A glutamate set in a β-strand, near a helix bearing leucine and valine side chains, marked the binding site on the target, an ATP-binding protein from Actinomycetes (possibly a single domain of it). The binder was a 125-residue nanobody, numbered here sequentially rather than by an antibody scheme. All complexes were computer models, and the binding outcomes drawn from them were predictions, not measurements.

Target sequence: MEVKVGVEGSRELTLNSGQSQEEVEKLVSEALGSGEGHLRIDDEKGTRYIVPSAKITYVEIGASETHRVGFGVG

Starting nanobody: QVQLQESGGGLVQPGGSLRLSCAASGFTSSIATSGWFRQAPGKEREFVAASYRGLGLTNYADSVKGRFTISTDNAKNTVYLQMNSLNSGDTAVYYCAASSRYGRDTSRIENYAYWGQGTQVTVSS

Structure prediction before any mutation:
């Protein structure tokens, strides 16, 4: 699913996660709830993204056009 | 597209209670944050309460802490605002709002893309 992370002072980070929505929500909860530490999330290609919790302005889960059917690129 | 409709407003005596409902329809699976704002005559719209969907996190304006409770029923796509110990300062039009984002600052009006039409709450003396 597509995950978008707003980062203070930076472009929006966009990645495709292989994790479930519930798993990503848990990561988001931990990052936004404490205000300390980091959001650590892997994309489908195995790239790990690490964003300091203090720099996160928002997270958006699965709201993109990734639900299109047919001839999507893999 | 998300549509929001508030209900449950009305006239109540000081010290009384009222529960507002906000029914969401359309693309409701995209809603990540729900909020309540209010606007009294001659004043700017102000934050009341917000809730992150599925995260158990809530936020309240200082003026309503301990008196108001935001809650959700995800099976019904409905957000509630339980208002207790009402006083004249709570008289306002209450607006339901929603965002597709889990924003760090849930109190900012500009972070909400979807708005209801409002429901009037009047606390009479």
């Amino acid at each position: 699913m597509e995950v978008k992370v707003g980062v203070e002072g930076s472009r929006e980070l966009t990645l495709n996660s292989g994790q479930s929505q519930e798993e990503v929500e848990k990561l988001v909860s931990e990052a936004l709830g404490s205000g300390e530490g980091h959001l650590r999330i892997d994309d489908e290609k195995g790239t790990r993204y690490i964003v300091p919790s203090a720099k996160i302005t928002y997270v958006e889960i699965g709201a993109s056009e990734t639900h299109r059917v047919g001839f999507g690129v893999g | 597209q998300v549509q929001l409709q508030e209900s449950g407003g009305g006239l109540v005596q000081p010290g009384g209670s009222l529960r507002l409902s906000c029914a969401a329809s359309g693309f409701t699976s995209s809603i990540a944050t729900s909020g309540w704002f209010r606007q009294a005559p001659g004043k700017e719209r102000e934050f009341v309460a917000a809730s992150y969907r599925g995260l158990g996190l809530t936020n309240y304006a200082d003026s309503v802490k301990g008196r108001f409770t935001i809650s959700t029923d995800n099976a019904k796509n409905t957000v509630y605002l339980q208002m207790n110990s009402l006083n004249s300062g709570d008289t306002a039009v209450y607006y339901c709002a929603a965002s597709s984002r889990y924003g760090r600052d849930t109190s900012r009006i500009e972070n909400y893309a979807y708005w209801g039409q409002g429901t009037q709450v009047t606390v009479s003396s």

Initially, the nanobody's CDR3 lay along the target strand containing that glutamate, E60. Binder S100 and R101 contacted E60, while Y102 and R104 paired their backbones with target V59 and T57. In CDR2, Y52 and L55 rested against the target helix. Each variant was built on and compared with the template, the best design up to that point.

With G54N, S100R, R104V and D105N, predicted binding was reduced. V104 only grazed the target, losing arginine's hydrogen bonds, including the backbone pairing with target T57. R100 touched target E60 without serine's hydrogen bond, and N54 and N105 contributed little contact.

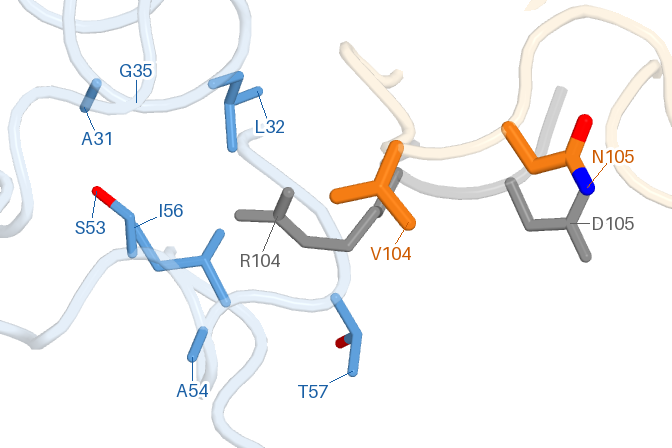
R104V and D105N near target S53, I56 and T57, with old side chains gray, new ones orange and target residues blue. Only one of the repeated predictions is pictured each time, with dashes for its possible hydrogen bonds; the text counts only contacts that most of the models share.

G54N, R104A, D105N and R108P greatly improved predicted binding, and this variant became the template. In a shifted pose, N54 hydrogen-bonded to target E25, and the L55 backbone to target S29. Unlike valine, the small A104 kept the pairing with target T57, suggesting that this bond mattered more than arginine's long side chain. N105 and P108 made no stable contact.

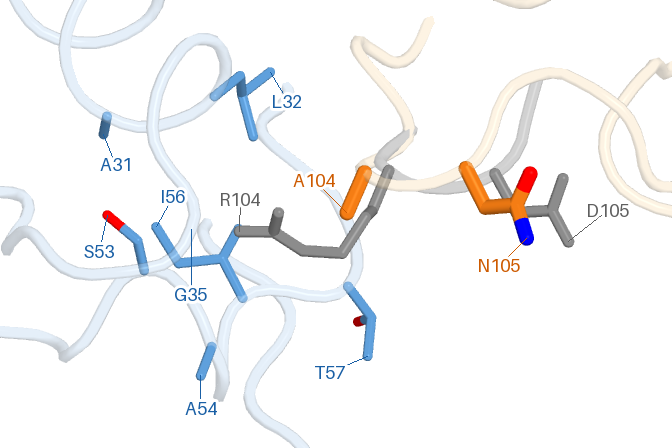
R104A and D105N near target S53, I56 and T57.

N54Y, Y102W and Y114H were expected to reduce affinity sharply, and the complex could not be modeled reliably. Binder N54 and Y102 had both hydrogen-bonded to target E25, and larger rings may have fitted poorly there. Y114 had been outside the interface.

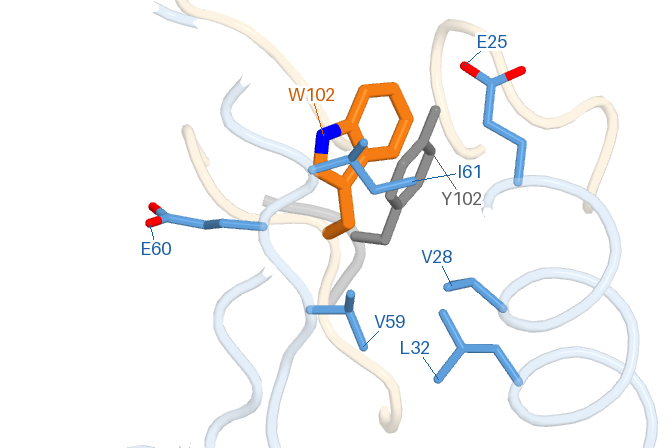
Y102W near target E25, V28, V59 and I61.

Predicted binding was also much weaker with F27L, Y52L and Y102R, which left the pose uncertain. The replaced aromatics had contacted target E65, L32 and the V28/V59/I61 patch, respectively. A charged arginine probably suited that nonpolar patch poorly.

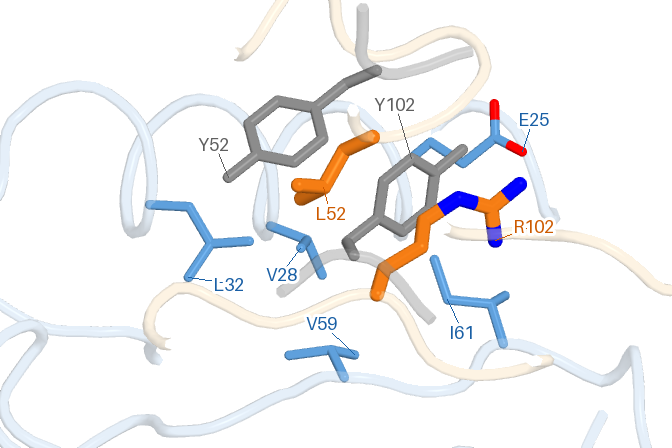
Y102R and Y52L near target V28, L32, V59 and I61.

L55F, S100R and R101K greatly reduced predicted binding. The pose moved, and the salt bridge to target E60 passed from binder position 101 to R100. F55 still touched target S29 but lost leucine's backbone hydrogen bond and its contact with target E25. Relocating the salt bridge apparently did not compensate.

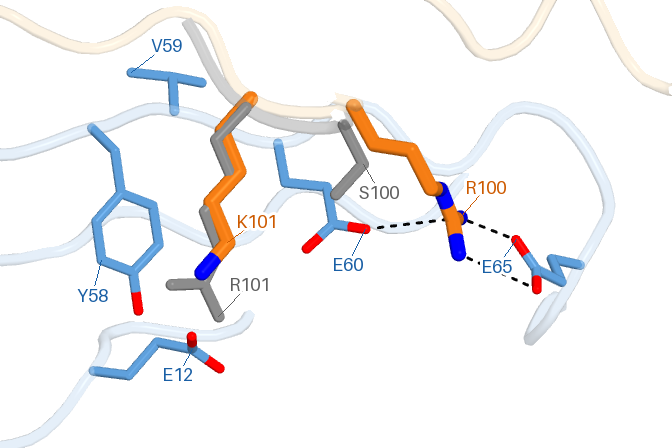
R101K and S100R near target E12, Y58 and E60.

With G103P, N105F and I109A, predicted binding was stronger, and all three changes entered the template. P103, like glycine, only brushed target L32, T57 and Y58; F105 grazed L32, and A109 made no stable contact. As the pose shifted, S100 lost its hydrogen bond to target E60 and Y102 its contact with target V28. The contacts did not explain the gain, although proline may have stiffened the loop.

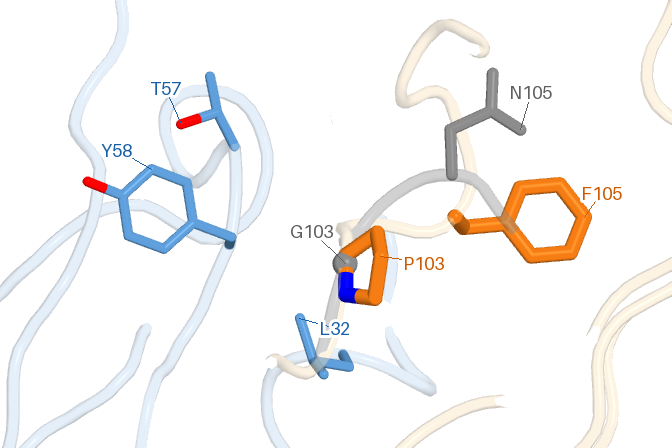
G103P and N105F near target L32, T57 and Y58.

Y52Q, N54S and L55F, all in CDR2, made predicted binding much weaker, with no dependable pose. Y52 had covered target L32 and L55 had met target E25 and S29, so the fit against the helix was probably disturbed.

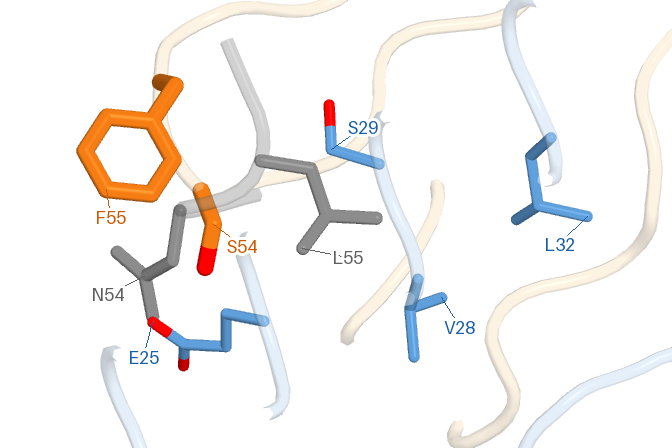
L55F and N54S near target E25 and S29, with the variant laid onto the earlier design's pose.

N54H, R101H and F105I were expected to reduce affinity substantially. H101 still lay against target Y58 and E60, but histidine, shorter and mostly uncharged, formed no salt bridge, a plausible cause. H54 remained marginal, and I105 lost phenylalanine's light touch on target L32.

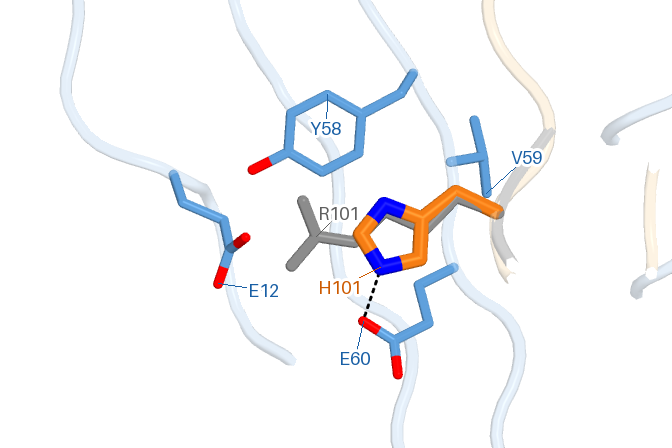
R101H near target E12, Y58 and E60.

For S100V, Y102T and N111F, predicted binding fell steeply and the binder could not be placed with confidence. S100 and N111 had been peripheral, whereas Y102 had covered target V59 and I61, a surface threonine was probably too small to span.

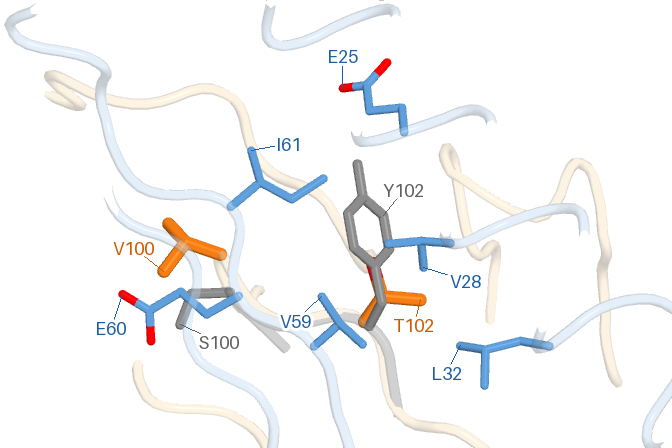
Y102T and S100V near target V59, E60 and I61.

L57Y, Y102F and A104Y likewise gave much weaker predicted binding and an unresolved pose. F102 lacked only the hydroxyl, but the new tyrosines added bulk where binder L57 had met target L32 and G33, and A104 had met target T57. Crowding was possible, though the changes could not be separated.

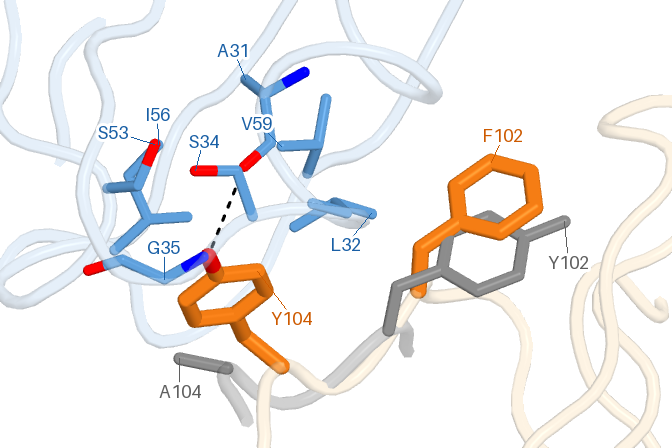
Y102F and A104Y near target L32, I56 and V59.

Predicted binding was greatly reduced by L55Q, R101H and P103V, and no reliable complex emerged. The variant placed a polar group where leucine had met the target helix and again removed the arginine that bridged to target E60.

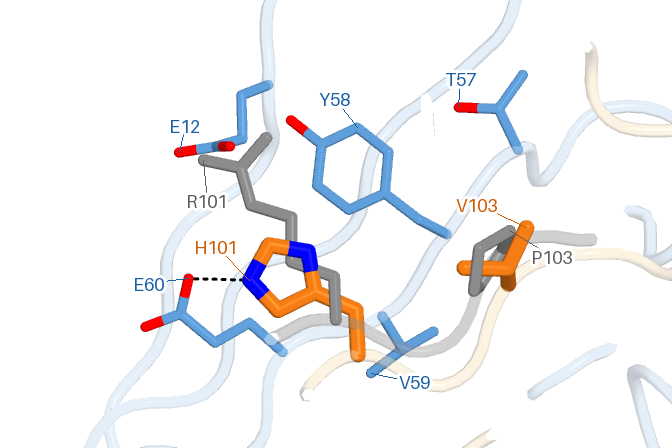
R101H and P103V near target T57, Y58 and E60.

L55G, Y102L and N111K were expected to lower affinity markedly, with the pose again in doubt. Glycine removed the side chain facing target E25 and S29, and leucine replaced the ring over target V59 and I61, probably weakening the hold on both helix and strand.

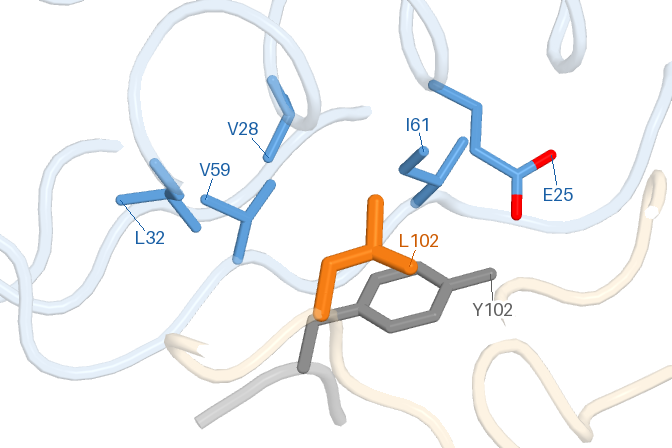
Y102L near target V28, V59 and I61.

With Y52N, P103I and A104G, predicted binding was much weaker. N52 only skimmed target L32, and G104 kept the backbone bond to target T57 but lost alanine's packing. I103 was as peripheral as proline. Y102 regained a hydrogen bond to target E25 in the altered pose, apparently too little to offset the lost nonpolar contact.

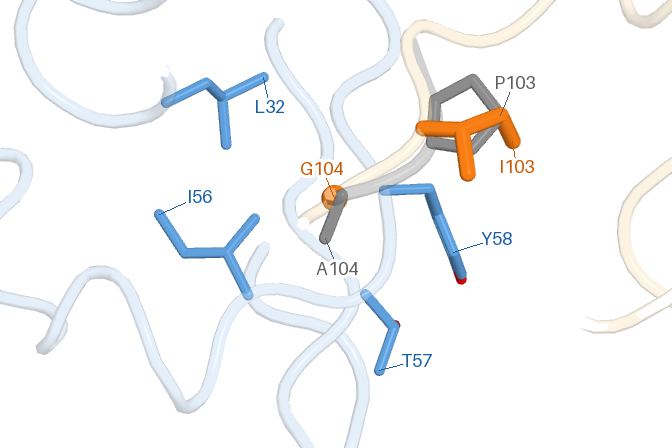
A104G and P103I near target L32, T57 and Y58.

N54T, R101N and Y102I sharply reduced predicted binding and yielded no trustworthy pose. Neutral N101 could not form a salt bridge with target E60, and I102 offered no ring to target V59 and I61. Either loss could have contributed.

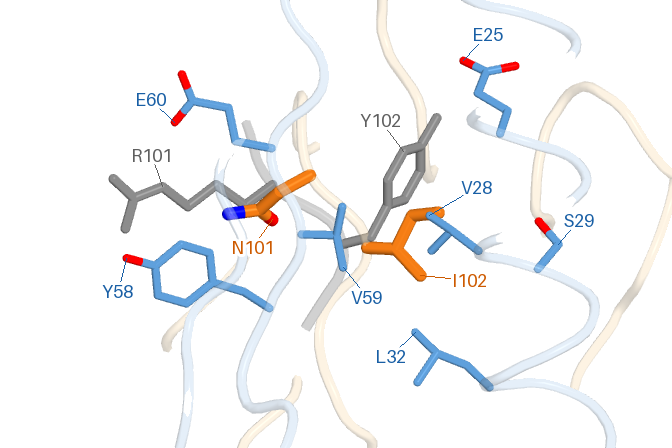
Y102I and R101N near target V28, Y58, V59 and E60.

P103I, F105N and S107A improved predicted binding and were carried into the template. A107 settled against target T57, which serine had only grazed, while I103 stayed marginal and N105 made no stable contact. With the pose adjusted, binder N59 hydrogen-bonded to the backbone of target L32, and Y102 again reached target V28. The benefit may therefore have come from reseating the binder as a whole.

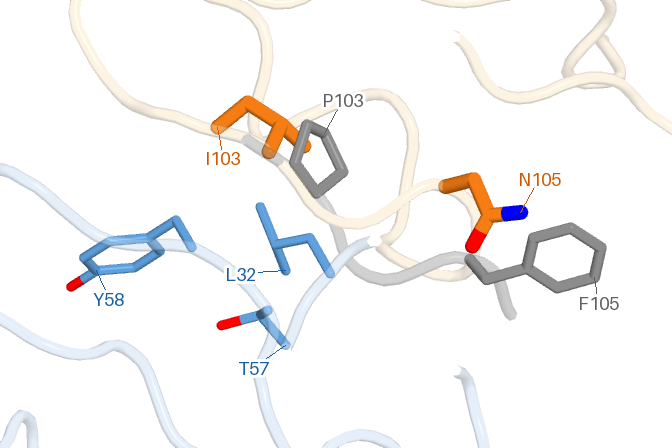
P103I and F105N near target L32, T57 and Y58.

S30Y, L55Y, R101L and I103M were expected to reduce affinity greatly. L101 lacked arginine's salt bridges to target E12 and E60, and Y55 lost contact altogether. The binder moved, shifting its L57 from target L32 and G33 to S29 and E30, and separating A107 from target T57. A new hydrogen bond from Y30 to target E25 apparently fell short of replacing these contacts.

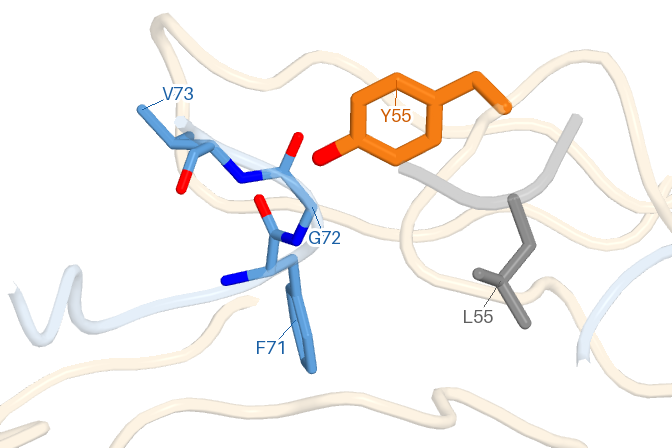
L55Y near target F71, G72 and V73, with the old binder laid onto the new pose.

Predicted binding was far weaker with L57M, S100V and Y102T. T102 kept the backbone bond to target V59 but missed V28 and I61, suggesting that pairing alone was insufficient. M57 exchanged target G33 for S29, and V100 made only glancing contact. The shifted pose also broke the links from binder N59, R101 and A107 to target L32, E12 and T57, respectively.

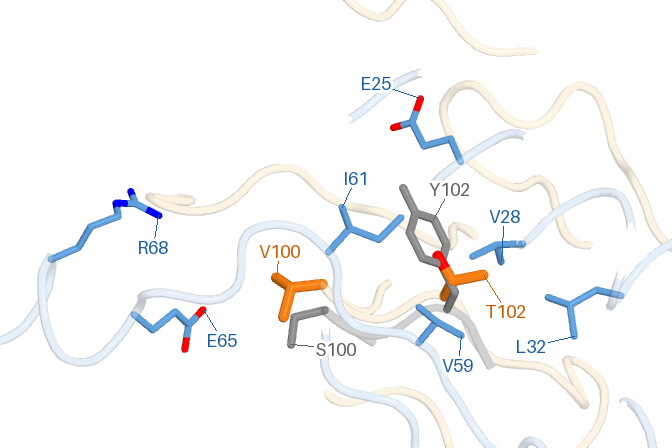
Y102T and S100V near target V28, V59 and I61.

The best design overall was the template completed by P103I, F105N and S107A. It differed from the start by G54N, G103I, R104A, D105N, S107A, R108P and I109A, and had much stronger predicted binding and a confidently modeled interface.

Final nanobody: QVQLQESGGGLVQPGGSLRLSCAASGFTSSIATSGWFRQAPGKEREFVAASYRNLGLTNYADSVKGRFTISTDNAKNTVYLQMNSLNSGDTAVYYCAASSRYIANTAPAENYAYWGQGTQVTVSS

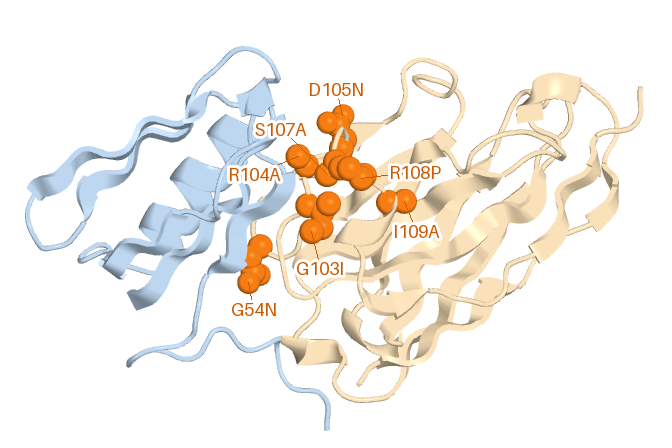
The final complex, with the target pale blue, the binder pale orange and side chains that differ from the start as orange spheres.

Because every variant combined several changes, the preferences at single positions remained inferences. Along the target strand, the predictions favored backbone pairing from binder positions 102 and 104 to target V59 and T57. They favored arginine at 101, long and charged enough to bridge target E12 and E60, tyrosine at 102 over target V28 and I61, and small alanines at 104 and 107 against target T57. On the helix, they favored leucines at binder 55 and 57, meeting target E25/S29 and L32/G33, with binder N59 bonding to the target backbone and Y52 retained. Positions 103 and 105 accepted varied side chains. Every variant that replaced Y52, L55, L57, R101 or Y102 had weaker predicted binding, so the predictions argued against losing the charge at 101, altering the tyrosines, resizing the leucines, or placing glycine or a bulky residue at 104 in place of alanine.